# Editing a minibinder against ribosomal protein L18e

The target is the archaeal 50S ribosomal protein L18e.

Target sequence: MISTGPTNYVVRGIINSLEKEYRKSKKPFLARVIKELKRPTRKKSEVNISKINRYTPEGSNVFVFGKVLSAGTLDHKVNIVAFKYSKSAVAKLKSSKSTIKTLKDWASKPVAPSKVIILG

Starting binder: MSEAERAFQMIEELARLRDERERERLKERIVEVIEQLSEDQQDLAWIALWGMMMLLEHRRREEERRRRSQ

The predicted pose of the binder on its target:
């Protein structure tokens, strides 16, 4: 069987380590990270505020694999980490008193995997 | 070796370190290297770093849970 994952050898070592752990633990976050590492960079996910509102409870920790866009409304506070945000999305998130972080901010204070809702 | 290669090798090394202080120092260096990468390589490196850190946190909580139940 021929592998169809990324051919960049610098990432393959990390993917192999995560796949080995996934085979043991079957944790969904590992499967999702492996998927994102294999995804072509041109196919970045975009997540609108309406999706965040629908799938997250108040006060939840939300991780978005992609860019947060502004369509829709958010009627509660969330704590979001994402790759990027549109300017209008930032404004709406601030209006709901949500916290807004980038991956760099998150790397300083990680949240436990079982407490993170993953979108994107 | 390219900056991207350096970043990914350092991320992989996190799993091999056992000392928390060494992990934190390495994480800080990884962040500095990632910030020098192109936008596309940065995204990939952030995902890899995030995945590794979540994996390590998962292992820590599993170990803590076992100690409490024993």
């Amino acid at each position: 069987m021929i592998s169809t994952g990324p051919t960049n050898y610098v990432v393959r070592g990390i993917i192999n380590s995560l796949e080995k752990e996934y085979r043991k633990s079957k944790k969904p976050f590992l499967a999702r990270v492996i998927k994102e590492l294999k995804r072509p960079t041109r196919k970045k996910s975009e997540v609108n505020i309406s999706k965040i509102n629908r799938y997250t409870p108040e006060g939840s920790n939300v991780f978005v694999f992609g860019k947060v866009l502004s369509a829709g409304t958010l009627d509660h506070k969330v704590n979001i980490v994402a790759f990027k945000y549109s300017k209008s999305a930032v404004a709406k998130l601030k209006s709901s008193k949500s916290t807004i972080k980038t991956l760099k901010d998150w790397a300083s204070k990680p949240v436990a995997p079982s407490k993170v809702i993953i979108l994107g | 070796m390219s900056e991207a290669e350096r970043a990914f090798q350092m991320i992989e090394e996190l799993a091999r370190l056992r000392d928390e202080r060494e992990r934190e120092r390495l994480k800080e260096r990884i962040v500095e290297v990632i910030e020098q990468l192109s936008e596309d390589q940065q995204d990939l490196a952030w995902i890899a770093l995030w995945g590794m850190m979540m994996l390590l946190e998962h292992r820590r909580r599993e170990e803590e849970r076992r100690r409490r139940s024993q």

All structures and binding effects here are computed predictions, not measurements.

## K27R

The binder's Lys27, in helix 2, hydrogen-bonds to the backbone of target Ala107. With K27R, the modelled binder appears to bind far more tightly, and this mutant becomes the running best.

Arginine keeps the hydrogen bond and also meets target Pro110. Its broad, flat tip may fit this surface better, though the contacts only partly explain so large a gain.

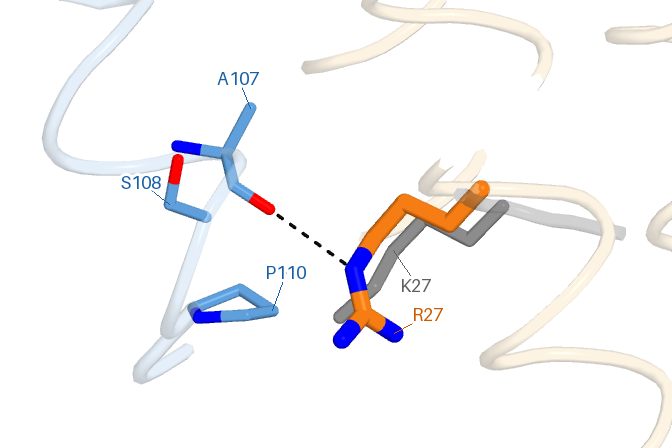
K27R beside target Ala107, Ser108 and Pro110, with the old side chain gray, the new one orange and target residues blue. Dashes in these pictures mark polar contacts in a single prediction; some don't hold up in repeat predictions, and the text doesn't count them.

## F8R

Phe8, in binder helix 1, rests against target Val10, Val11 and Ile14. The F8R variant is predicted to bind about as tightly as the running best, so Phe8 stays.

Arginine retains only Val10. Losing the other hydrophobic contacts costs little, which suggests the ring is not essential.

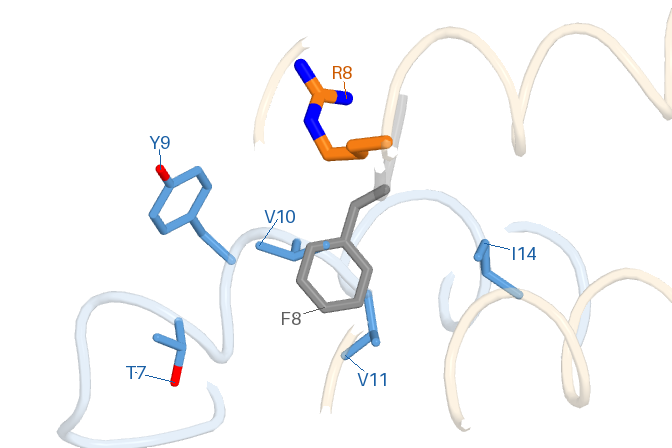
F8R with target Thr7, Tyr9, Val10, Val11 and Ile14.

## V33M

V33M alters a residue in binder helix 2 that has no consistent contact with the target. The predicted grip is essentially unchanged, and the edit is dropped. Methionine doesn't engage the target either, which probably explains the indifference.

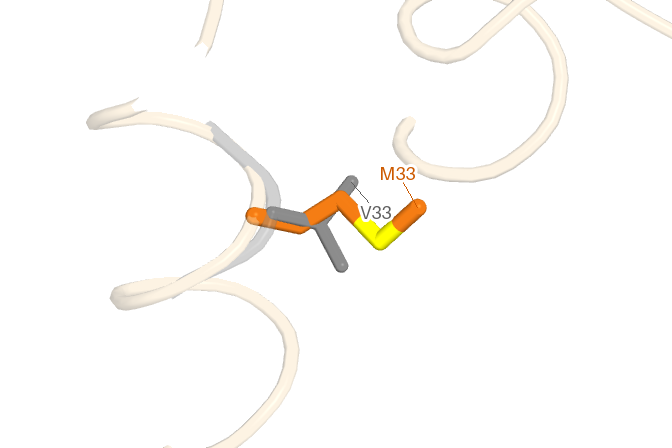
V33M, with no target residue near enough to draw.

## E35R+W50F

Binder Glu35 forms a salt bridge with target Lys104, while Trp50, in helix 3, sits among target Phe29, Val33, Phe63, Phe65, Leu103, Trp106, Val116 and Ile118. Under E35R+W50F, the computed interaction is about as favorable as before, and neither edit is kept.

Arg35 puts a positive charge near the lysine. Phe50 stays in the hydrophobic pocket but no longer reaches Phe29, Val116 or Ile118. Apparently neither the salt bridge nor the full reach of tryptophan is required.

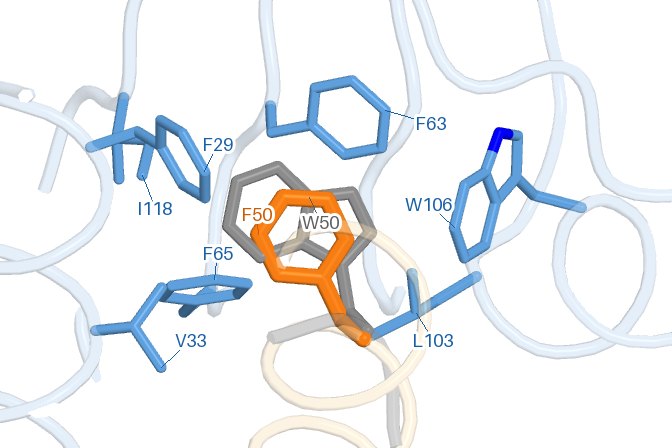
W50F with target Phe29, Val33, Phe63, Phe65, Leu103, Trp106 and Ile118.

## E5A

Glu5, near the binder's N-terminus, touches target Pro6 and Val10. Predicted affinity for E5A is roughly that of the running best, so Glu5 remains. Alanine only grazes Val10, suggesting that the longer side chain contributes little.

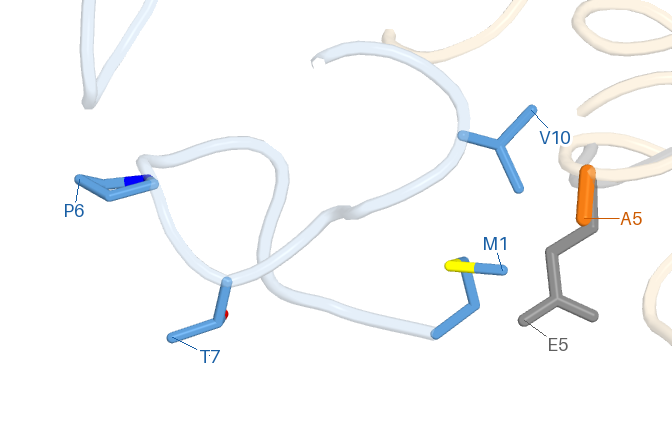
E5A with target Met1, Pro6, Thr7 and Val10.

## F8Q+L44P

Binder Phe8 covers target Val10, Val11 and Ile14, and Leu44, in helix 3, leans on target Leu37. For F8Q+L44P, the predicted binding verdict is unfavorable, and both edits are discarded.

Gln8 meets target Tyr9 and Val10, and Pro44 meets Thr7 and Thr41. Binder Glu39 also loses its salt bridges to target Lys44 and Lys84. Since position 8 tolerates arginine, the likelier culprit is proline, which lacks the backbone NH a helix needs. Neither edit is tested alone, though.

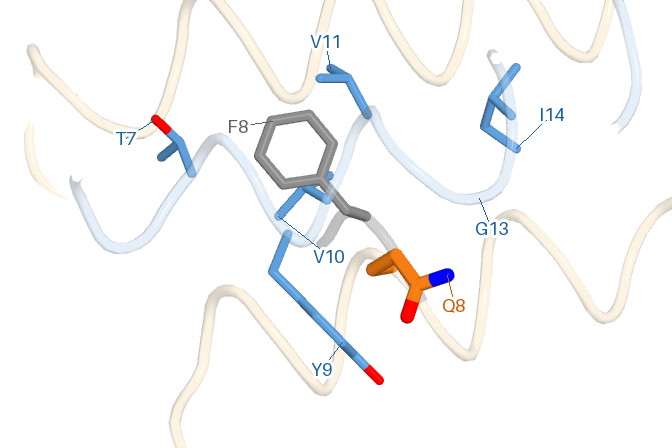
F8Q with target Thr7, Tyr9, Val10, Val11, Gly13 and Ile14.

## E12L+D43W

The binder's Glu12 lies against target Gly13 and Ile14, while its Asp43 pairs with target Lys44 and touches Phe83. With E12L+D43W, the binder appears in the model to bind about as tightly, so the running best stands.

Leu12 keeps Ile14, and Trp43 spreads over target Arg42, Lys44, Phe65, Gly66 and Phe83. The added surface may merely offset the lost salt bridges from binder positions 39 and 43 to Lys44.

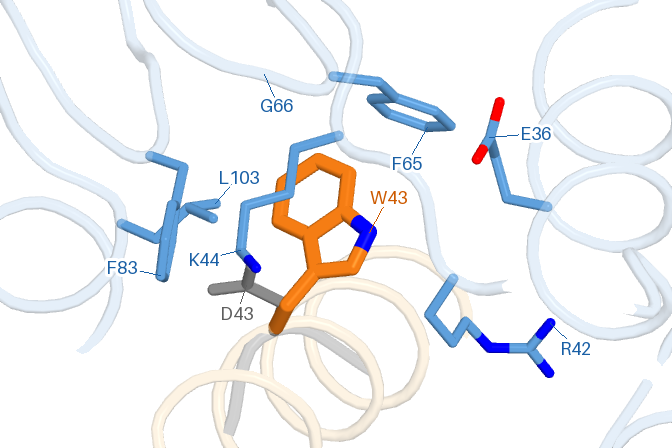
D43W with target Glu36, Arg42, Lys44, Phe65, Gly66, Phe83 and Leu103.

## D43E

D43E lengthens the binder acid that contacts target Lys44 and Phe83. This variant is predicted to bind more tightly and becomes the running best.

Glu43 keeps Phe83 but loses the Lys44 salt bridge, while binder Arg27 gains a hydrogen bond to the backbone of target Ser108. Glutamate generally suits a helix better than aspartate, which may help, but the local contacts don't explain the gain.

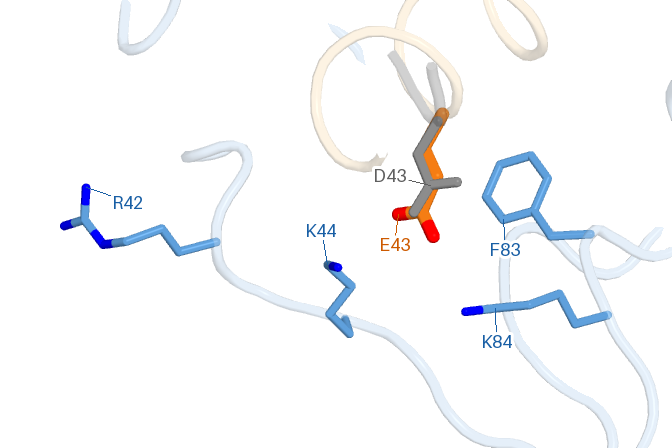
D43E with target Arg42, Lys44, Phe83 and Lys84.

## W50A+M54Y

Binder Trp50 fills the pocket around target Phe63 and Trp106, and Met54, one turn along, touches target Phe29 and Ala112. W50A+M54Y tightens the predicted grip, and both edits are carried forward.

Ala50 keeps only target Leu103 and Trp106, while Tyr54 reaches Lys27, Phe29, Leu30, Trp106 and Ala112. Binder Arg27 loses its hydrogen bond to target Ala107. Shrinking one side chain may make room for the other's ring, but their contributions can't be separated.

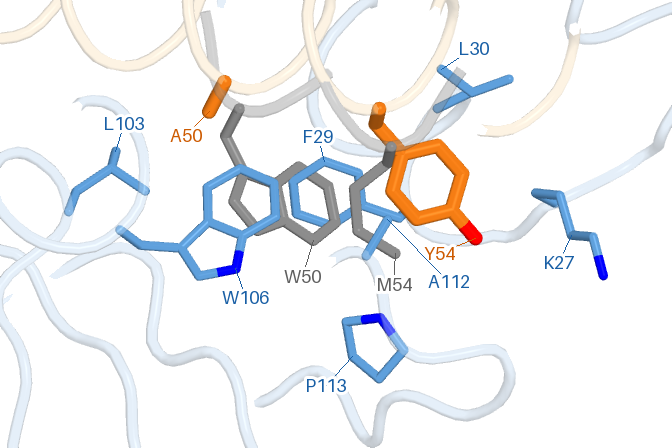
W50A+M54Y with target Lys27, Phe29, Leu30, Leu103, Trp106, Ala112 and Pro113.

## E12L

This mutant changes only binder Glu12, which lies over target Gly13 and Ile14. Under E12L, the modelled interaction is largely unaffected, and the edit is not kept. Leucine touches the same residues, so the charge seems unimportant here.

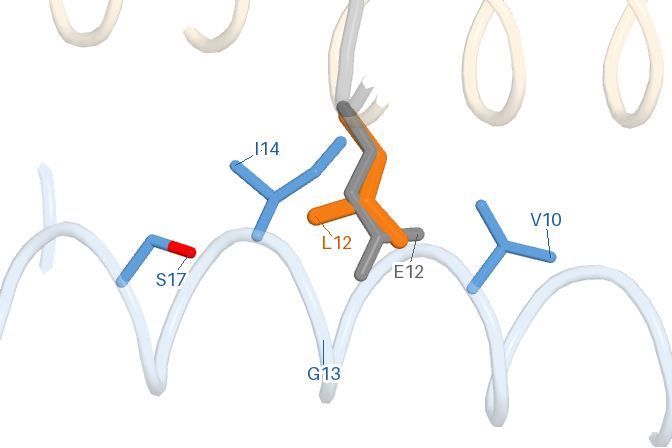
E12L with target Val10, Gly13, Ile14 and Ser17.

## F8L+Q9R

Binder Phe8 and Gln9 both touch target Val10, with Phe8 also reaching Val11 and Ile14. Affinity for F8L+Q9R is expected to be close to that of the running best, which stays in place.

Leu8 meets target Thr7, Val10 and Ile14, and Arg9 keeps Val10. This part of helix 1 appears to accept quite different side chains.

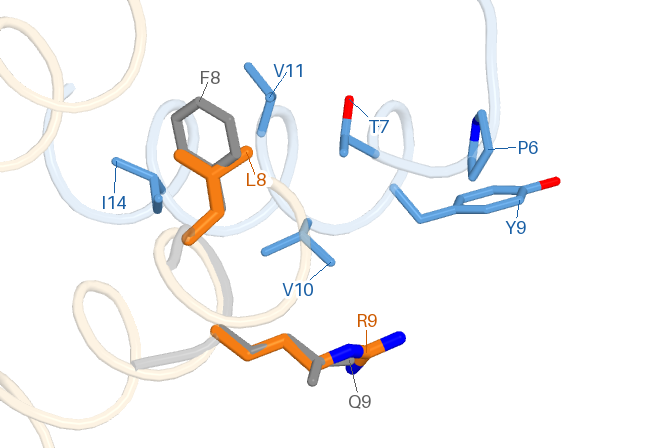
F8L+Q9R with target Pro6, Thr7, Tyr9, Val10, Val11 and Ile14.

## F8Y+I47K

Binder Phe8 sits on the target's Val10 patch, and Ile47, in helix 3, nestles against target Val33, Glu36, Leu37 and Phe83. For F8Y+I47K, the computed verdict on binding is unfavorable, so neither edit survives.

Tyr8 keeps the old contacts and adds target Thr7. Lys47 forms a salt bridge with Glu36 and touches Phe65, but gives up Val33, Leu37 and Phe83. Given the tolerance at position 8, the loss probably comes from putting a charge in a mostly hydrophobic site, even with a partner available.

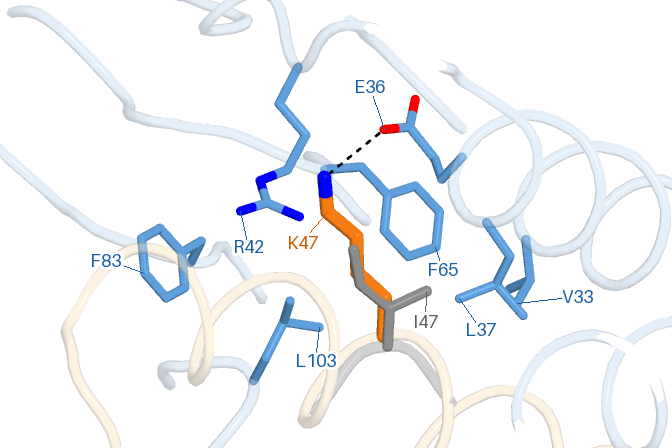
I47K with target Val33, Glu36, Leu37, Arg42, Phe65, Phe83 and Leu103.

## E12W+I47Y

Binder Glu12 contacts target Gly13 and Ile14, and Ile47 contacts Val33, Glu36, Leu37 and Phe83. With E12W+I47Y, the binder appears to bind more tightly in the prediction, making this the running best.

Trp12 covers target Tyr9, Val10, Gly13 and Ile14 and hydrogen-bonds to the Gly13 backbone. Tyr47 lies against Glu36, Phe63, Phe65 and Leu103 and hydrogen-bonds to the Gly66 backbone. Each ring offers nonpolar surface plus a polar anchor, so either could be responsible.

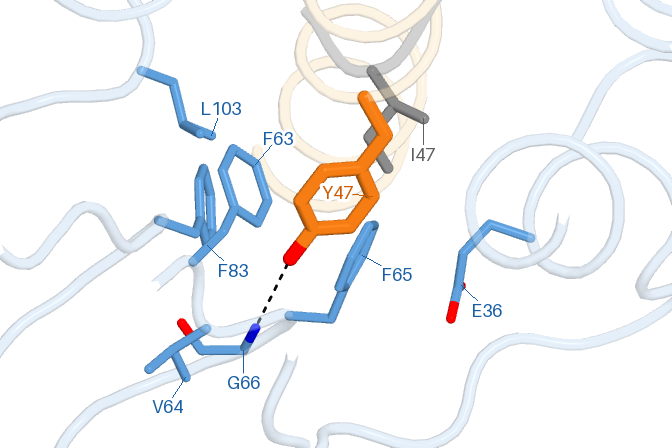
I47Y with target Glu36, Phe63, Val64, Phe65, Gly66, Phe83 and Leu103.

## W12R

W12R replaces the binder tryptophan that spans target Tyr9, Val10, Gly13 and Ile14. The variant is predicted to bind about as tightly as the running best, and Trp12 stays.

Arginine keeps only Gly13 and Ile14, without the hydrogen bond. That this costs so little points to Tyr47 as the main source of the previous gain.

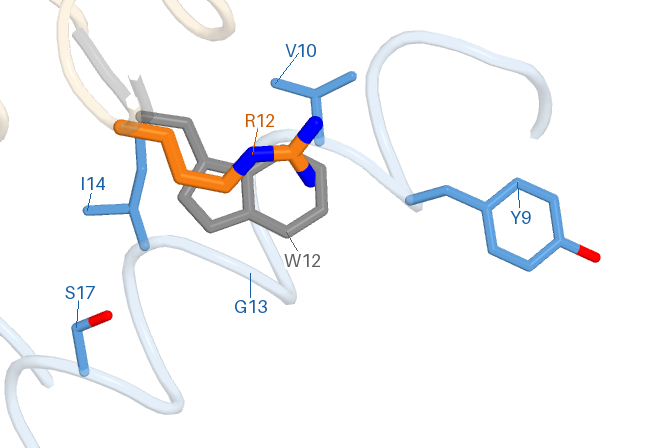
W12R with target Tyr9, Val10, Gly13, Ile14 and Ser17.

## W12F+E35F

Binder Trp12 is hydrogen-bonded to target Gly13, while Glu35 now only brushes target Lys104. W12F+E35F leaves the modelled grip much as it was, and the pair is dropped.

Phe12 touches Gly13 and Ile14, and Phe35 rests against Lys104. Neither position seems particular about its side chain.

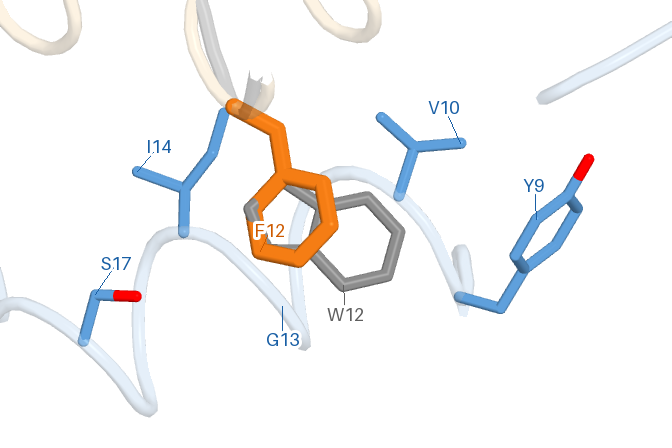
W12F with target Tyr9, Val10, Gly13, Ile14 and Ser17.

## M52F+R61N

In binder helix 3, Met52 lightly touches target Ile14, Ser17 and Leu18, and Arg61 lies along target Ala112 and Pro113. Under M52F+R61N, the predicted interaction is disfavored, and both edits are discarded.

Phe52 makes fuller contact with the same residues, but Asn61 only skims Ala112. Binder Leu55 loses target Leu18, and binder Trp12 loses its hydrogen bond. The ring may crowd its neighbors, or the shorter asparagine may give up useful contact.

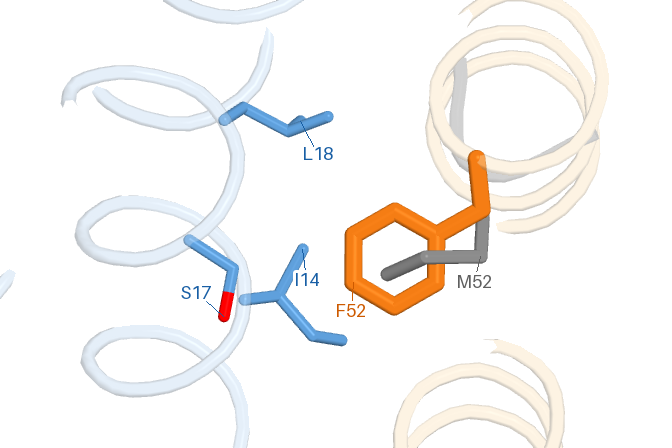
M52F with target Ile14, Ser17 and Leu18.

## E39Q+Q41M

Binder Glu39 touches target Phe83 and forms a salt bridge with Lys84, while Gln41 grazes target Met1 and Ile2. Predicted affinity for E39Q+Q41M is about level with the running best, so neither edit is kept.

Gln39 hydrogen-bonds to Lys84, which may stand in for the salt bridge, and Met41 makes only faint contact with Ile2.

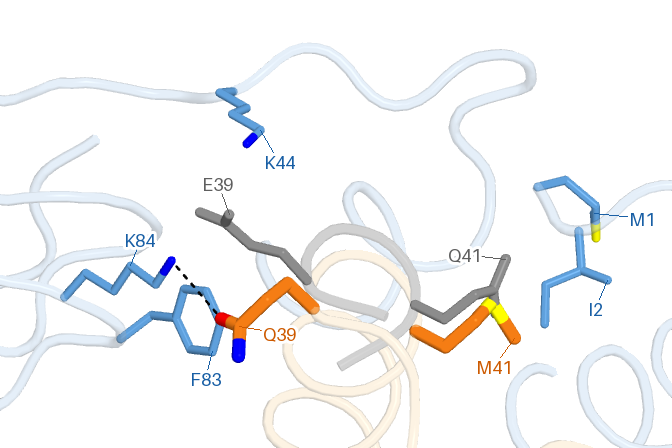
E39Q+Q41M with target Met1, Ile2, Lys44, Phe83 and Lys84.

## What this target wants

The best design overall carries E12W+K27R+D43E+I47Y+W50A+M54Y. It is predicted to bind far more tightly than the starting binder, and its interface is modelled with confidence.

Final binder: MSEAERAFQMIWELARLRDERERERLRERIVEVIEQLSEDQQELAWYALAGMMYLLEHRRREEERRRRSQ

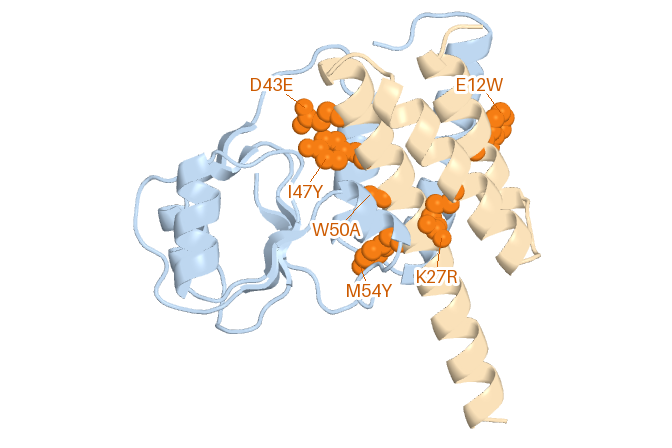
The final complex, with the target pale blue, the binder pale orange and side chains that differ from the start as orange spheres.

The predictions favor an interface carried by binder helix 3, with aromatic rings against the target's hydrophobic face. Tyr47 meets target Phe63, Phe65 and Leu103 and hydrogen-bonds to the Gly66 backbone. Tyr54, paired with a small Ala50, meets target Phe29, Leu30 and Trp106 and hydrogen-bonds to the Pro113 backbone. Binder Trp46 and Leu55 flank this core, though neither is varied here.

Glutamate is preferred to aspartate at binder position 43, and arginine to lysine at 27. The latter gives the largest predicted gain, yet Arg27 has no steady target contact in the final model, so its role is uncertain. Binder positions 5, 8, 9, 12 and 35 tolerate substitution, and extra contacts there bring no clear benefit.

The predictions argue against proline at binder position 44, lysine at 47, and phenylalanine at 52 together with asparagine at 61, although each warning rests on a double mutant.